# A nanobody against bacterial glutaredoxin

A methionine near the C terminus of a bacterial glutaredoxin marks the site studied here. It sits on a helix and forms a nonpolar patch with residues of the neighbouring strand, bordered by charged side chains.

Target sequence: MSKPAVDIYTKFTCGYCHRAKQLLSSKGVEFNEFDISMGGADKAKMLERAPNARTVPQIFIGDIHVGGSDDLAALERDGKLDAMLAG

Starting nanobody: QVQLVESGGALVQPGGSLRLSCAASGFTSDFIYARWYRQAPGKEREWVAGMLIVLGRLSYEDSVKGRFTISRDDARNTVYLQMNSLKPEDTAVYYCNVFDSEHYWGQGTQVTVSS

Predicted structure:
């Protein structure tokens, strides 16, 4: 696969989640969104991948844990996000 | 050209520890992330651990959590994998992968866990 999958874990009515999704969409990324508002298997999966996560969103590019909305924005400001999304 | 050289692989008893090193040279910029993979005979290469260098973010495959630690020399030339509480199922060739817009791989270092 030439492009890594992008996974984002979100909750209902989450402003940071909206900002993160807008940034990803602006790059033309088709991300997989997992709503964890009601817990369940998706929340459990998020915590397996990021055991110390306390907040949403939580974003993964392939197997790399990026973090939340501010972390994603920092990668963009540092000029690293495009390369990570491409491969 | 970028070169990656893994080292530190050895034969060790169950419950033992090893520290793998991945020395990187020839980079003109910082790598974005570094990862360790492993491949047992007859099996597919599997991801073990990753580090997003820019943010210092660490990620691990479930079977190694709490036992393995990925880290980096502050000088940015060497990535490590500290492996504790080793089990026979950890036996594999371990590969370093580094990404800076292109993927680079080392040739691997053999880890064997056997009594």
């Amino acid at each position: 696969m030439s492009k890594p999958a992008v996974d984002i874990y979100t909750k209902f009515t989450c402003g940071y989640c909206h900002r993160a999704k807008q940034l990803l969409s602006s790059k033309g990324v088709e991300f997989n969104e997992f709503d964890i508002s009601m817990g369940g298997a998706d929340k459990a999966k998020m915590l397996e991948r990021a055991p110390n996560a306390r907040t949403v969103p939580q974003i993964f590019i392939g197997d790399i844990h990026v973090g939340g909305s501010d972390d994603l924005a920092a990668l963009e400001r540092d000029g690293k996000l495009d390369a990570m999304l491409a491969g | 050209q970028v070169q990656l050289v893994e080292s530190g692989g050895a034969l060790v008893q169950p419950g033992g520890s090893l520290r793998l090193s991945c020395a990187a040279s020839g980079f003109t910029s910082d790598f974005i992330y570094a990862r360790w993979y492993r491949q047992a005979p007859g099996k597919e290469r599997e991801w073990v651990a990753g580090m997003l260098i820019v943010l210092g973010r660490l990620s691990y495959e479930d079977s190694v959590k709490g036992r393995f630690t990925i880290s980096r020399d502050d000088a940015r030339n060497t990535v490590y994998l500290q492996m504790n509480s080793l089990k026979p199922e950890d036996t594999a060739v371990y590969y370093c992968n580094v990404f800076d817009s292109e993927h680079y791989w080392g040739q691997g270092t053999q880890v064997t866990v056997s009594s």

All structures and outcomes come from computer prediction, and none has been measured. Numbering is sequential along each chain, not by an antibody scheme.

At the start, binder Ile32 and Tyr33 in CDR1 and Leu52 in CDR2 converge on that methionine, Met84. CDR2 also follows the target strand from Ile64 to Gly67, while CDR3 reaches the target's terminal Gly87. Each variant is made from, and compared with, the best design so far, called the template.

## The nonpolar patch and its acidic neighbours

Seemingly, the I32T+L52I variant has far lower predicted affinity than the template. Binder Ile32 had rested against target Lys80 and Met84, and binder Leu52 against target Ile64, Val66 and Met84. The variant has no reliable modelled placement. Added polarity at 32 or shifted branching at 52 could spoil the fit, but the two cannot be separated.

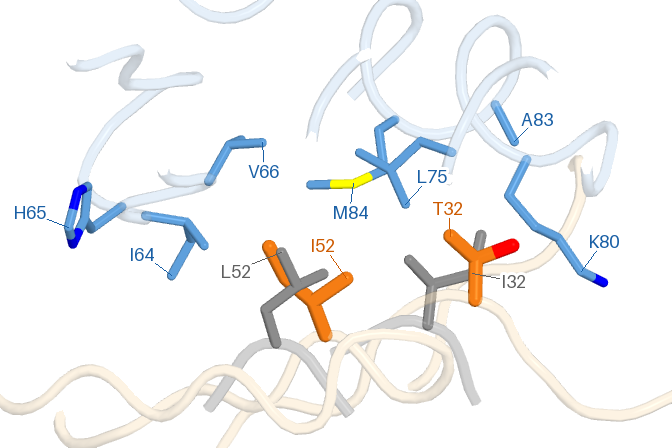
I32T+L52I near target Ile64, Val66, Lys80 and Met84, with old side chains gray, new ones orange and target residues blue. Throughout, dashed lines are the polar contacts of just the one model drawn; the discussion ignores those that don't recur across predictions.

Benchmarked against the template, R57K ranks about equally for predicted binding. Lysine keeps this CDR2 position's salt bridge to target Asp71 and its packing with Val66. Arginine's contacts with target His65 and Gly67 and its hydrogen bond to the Val66 backbone disappear, apparently at little cost. The template keeps arginine.

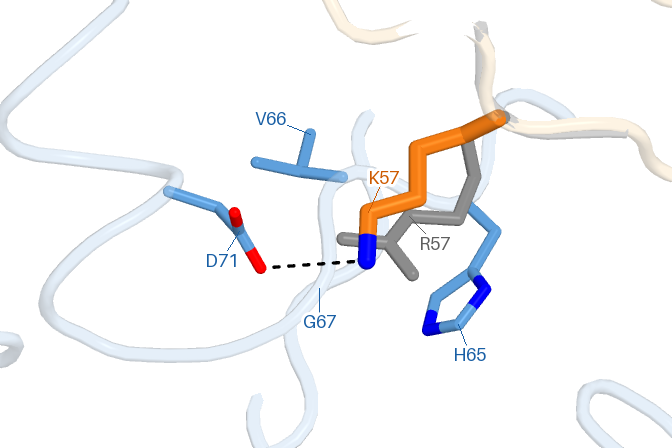
R57K beside target His65, Val66, Gly67 and Asp71.

In the Y33L+L52T variant, the modelled interaction is greatly weakened. Both original side chains lay against target Ile64 and Met84, and the new contacts are uncertain. Shrinking both may leave the patch poorly covered.

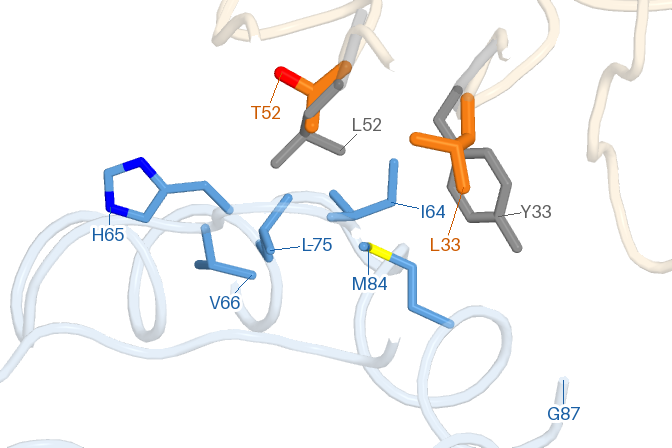
Y33L+L52T laid onto the template's pose, near target Ile64, Val66 and Met84.

In the computational screen, R35K+F99L is predicted to leave binding about the same. In CDR1, Lys35 preserves arginine's salt bridge to target Asp63 and contact with Ile64. In CDR3, Leu99 still meets target Ala83 and trades Gly87 for Met84. Retaining charge at one position and nonpolar character at the other seems sufficient, but neither change is adopted.

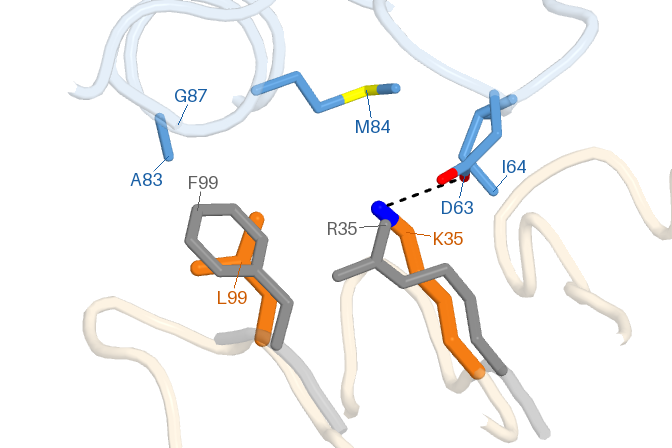
R35K+F99L with target Asp63, Ile64, Ala83, Met84 and Gly87.

## The chain ends and the helical flank

H103Y appears to lower the predicted affinity. Binder His103 in CDR3 hydrogen-bonds to the backbone of target Gly87. Tyrosine keeps that bond and adds packing against target Met1 and Gly87, so the contacts do not explain the decline.

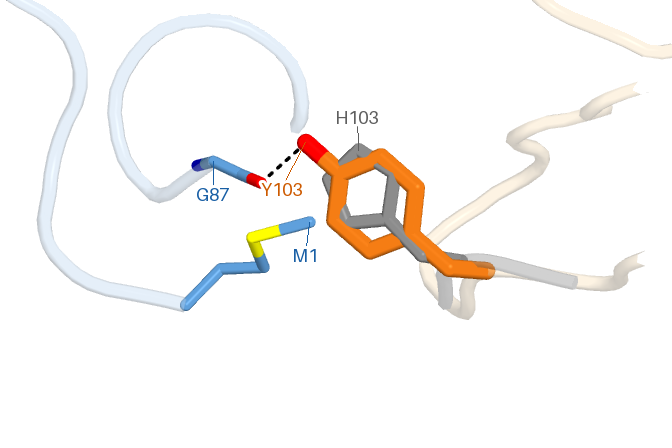
H103Y beside target Met1 and Gly87.

Set against the template, L55W ranks lower for predicted binding. This CDR2 position still touches target Asp71 but exchanges Leu75 for Ala74, while binder Ser59 gains a hydrogen bond to the target's Asp63 backbone. The bulky indole may fit this helix less well than leucine does.

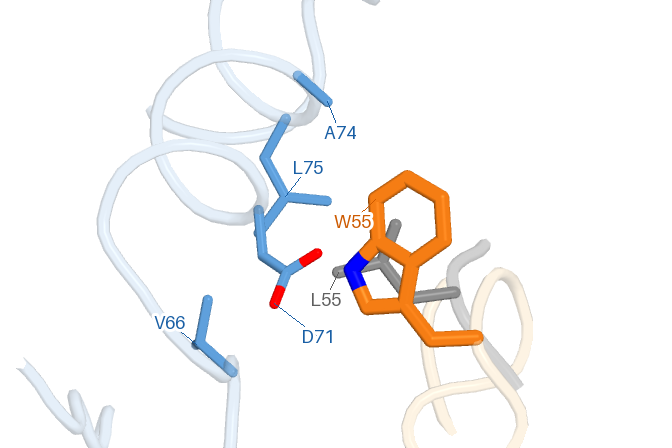
L55W near target Val66, Asp71, Ala74 and Leu75.

With F99H+H103S, the computed interaction is much weaker. Binder Phe99 had covered target Ala83 and Gly87, with binder His103 bonding to the latter's backbone. No dependable arrangement emerges for the variant. A more polar ring at 99 may sacrifice useful packing, though the serine could also be responsible.

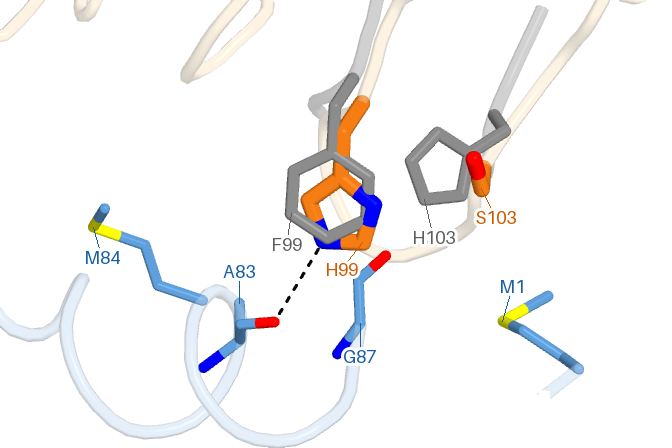
F99H+H103S near target Met1, Ala83, Met84 and Gly87.

## From the strand to the C terminus

The screen predicts that Y33R+R57S weakens binding sharply. Arginine puts a charge where tyrosine met the target's nonpolar Ile64 and Met84, and serine cannot reproduce the salt bridge to target Asp71. Either could matter, and the modelled complex is too uncertain to say which.

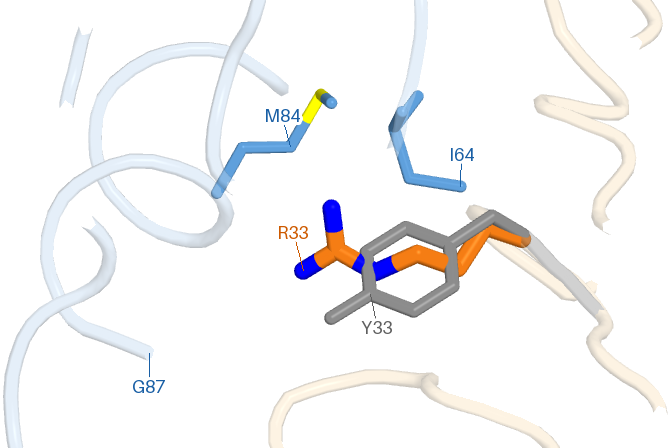
Y33R laid onto the template's pose, near target Ile64, Met84 and Gly87.

For R35N+L52M, predicted affinity seems far below the template's. Neutral asparagine cannot form a salt bridge with target Asp63, and flexible methionine replaces a leucine seated against target Ile64, Val66 and Met84. Without a trustworthy pose, the cause remains open. The starting design is still the template.

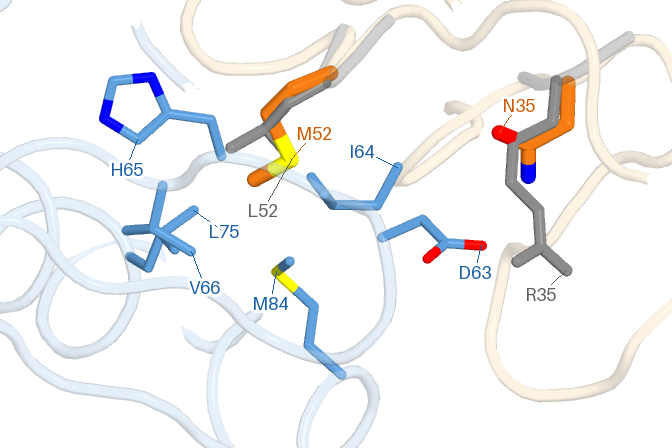
R35N+L52M with target Asp63, Ile64, Val66 and Met84.

Compared with the template, H103N ranks far higher for predicted binding and is carried forward. Asparagine gives up histidine's hydrogen bond and only grazes target Gly87, while binder Arg35 loses its salt bridge to target Asp63. These losses do not account for the gain. Given the tyrosine result, a compact polar residue may suit this edge better than a ring.

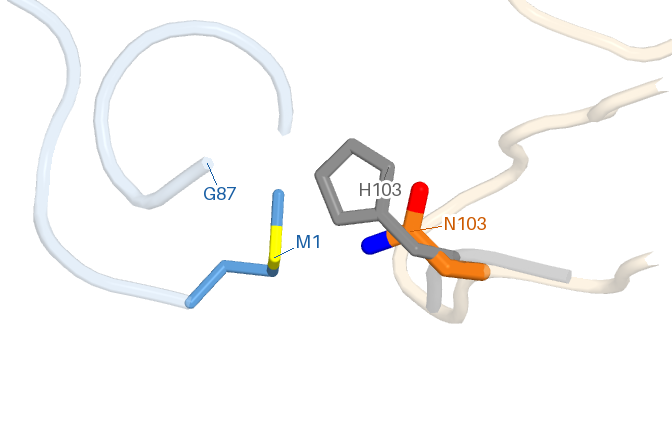
H103N beside target Met1 and Gly87.

## The centre of the patch

In the L52Y variant, the predicted interaction is severely weakened. In the new template, binder Leu52 nestles among target Ile64, Val66, Leu75 and Met84. The variant cannot be placed with confidence, but tyrosine is plausibly too large for this space, and its hydroxyl would be costly to bury. Here the loss traces to position 52 alone.

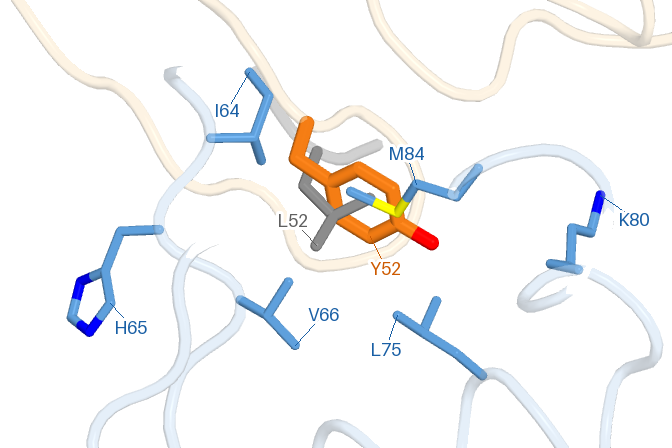
L52Y among target Ile64, Val66, Leu75 and Met84.

Computationally, Y33N+G50P is expected to weaken binding greatly. Asparagine removes the ring that lay on target Ile64 and Met84. Proline replaces a CDR2 glycine that just brushed target Ile64, and may strain the binder's backbone. No credible pose is available to distinguish these explanations.

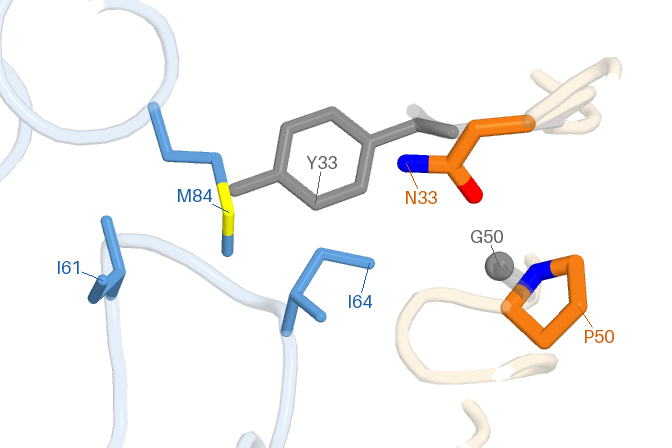
Y33N+G50P laid onto the template's pose, near target Ile61, Ile64 and Met84.

## The loops facing helix and strand

V54M+L55N seemingly has higher predicted affinity, and becomes the template. In CDR2, Val54 scarcely reached target Leu75 and Asp78, whereas the longer methionine lies against both and Ala74. Binder Asn55 exchanges leucine's packing on target Asp71 and Leu75 for a hydrogen bond to the Val66 backbone. Binder Leu52 meanwhile loses contact with target Ile64 and Met84. The added reach, the new bond or both may supply the gain.

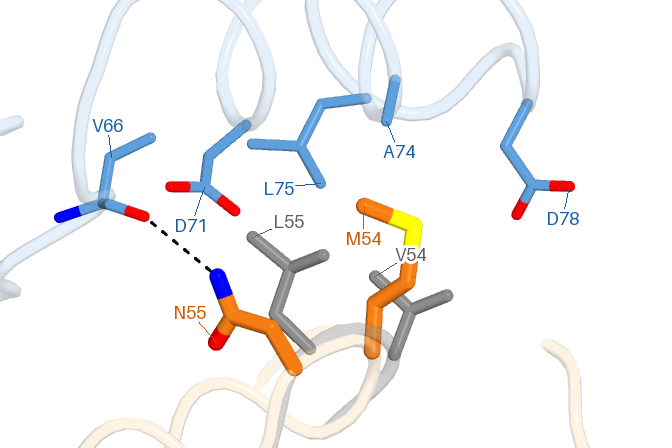
V54M+L55N with target Val66, Asp71, Ala74, Leu75 and Asp78.

Benchmarked against that template, F31P+R57I ranks higher for predicted binding, and both changes are kept. In CDR1, Phe31 only skimmed target Lys80, and proline makes no lasting contact. Binder Ile57 still touches target His65 but gives up arginine's links to Val66, Gly67 and Asp71. Binder Asn55 now hydrogen-bonds to that aspartate, perhaps compensating for the salt bridge. Proline might also stiffen its loop, so neither change can take sole credit.

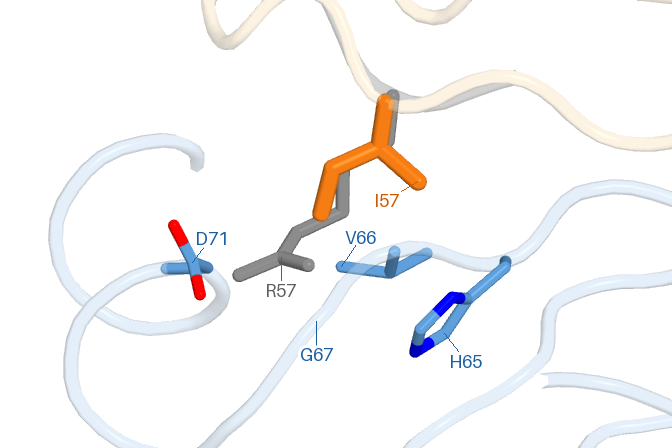
R57I beside target His65, Val66, Gly67 and Asp71.

In the M54Q variant, the modelled interaction is roughly preserved. Binder Met54 rests on target Ala74 and Leu75. Glutamine, similar in length, keeps the Leu75 contact and hydrogen-bonds to target Asp78 and Lys80. The polar bonds appear to balance the lost packing, and the template retains methionine.

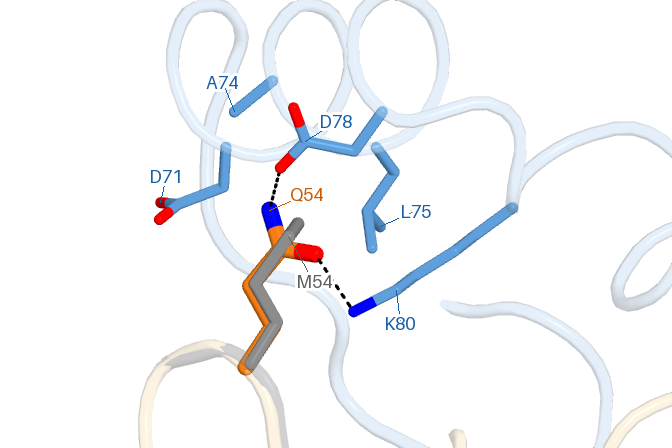
M54Q near target Ala74, Leu75, Asp78 and Lys80.

In the screen, Y33W+M54Y is predicted to weaken binding greatly. Larger rings replace binder Tyr33, against target Ile64 and Met84, and binder Met54, against target Ala74 and Leu75. Crowding at either position is plausible, although the variant's placement is unresolved.

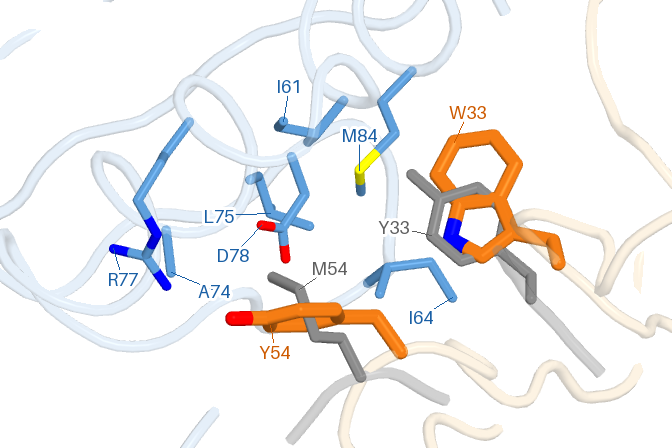
Y33W+M54Y near target Ile64, Ala74, Leu75 and Met84.

## The whole interface

The best design carries F31P+V54M+L55N+R57I+H103N. It ranks far above the start for predicted binding, and its interface is modelled with confidence.

Final nanobody: QVQLVESGGALVQPGGSLRLSCAASGFTSDPIYARWYRQAPGKEREWVAGMLIMNGILSYEDSVKGRFTISRDDARNTVYLQMNSLKPEDTAVYYCNVFDSENYWGQGTQVTVSS

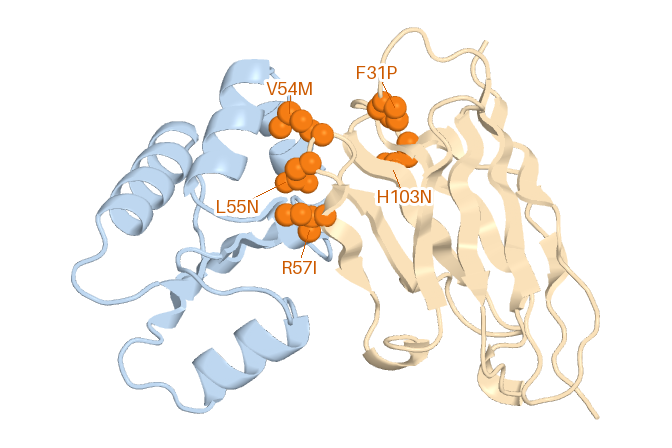
The whole final complex, with the target pale blue, the binder pale orange and side chains that differ from the start as orange spheres.

The predictions favor a binder that covers the target's nonpolar patch with closely fitting side chains: Ile32 and Tyr33 on target Met84, Tyr33 also on target Ile64, and Leu52 on target Val66 and Leu75. Every variant altering these binder positions fares far worse, although only L52Y isolates one of them.

Around this core, they favor a long, flexible side chain at binder position 54, either methionine or glutamine, and a nonpolar one at 99. Binder Asn55, bonding to target Val66 and Asp71, and binder Ile57, resting on target His65, both arrive in favorable pairs. Asparagine at 103 gives the only gain traceable to a single change.

The predictions argue against aromatic bulk at binder positions 52, 55 and 103. They also caution against pursuing contacts for their own sake, since the best design keeps neither of the starting salt bridges to target Asp63 and Asp71.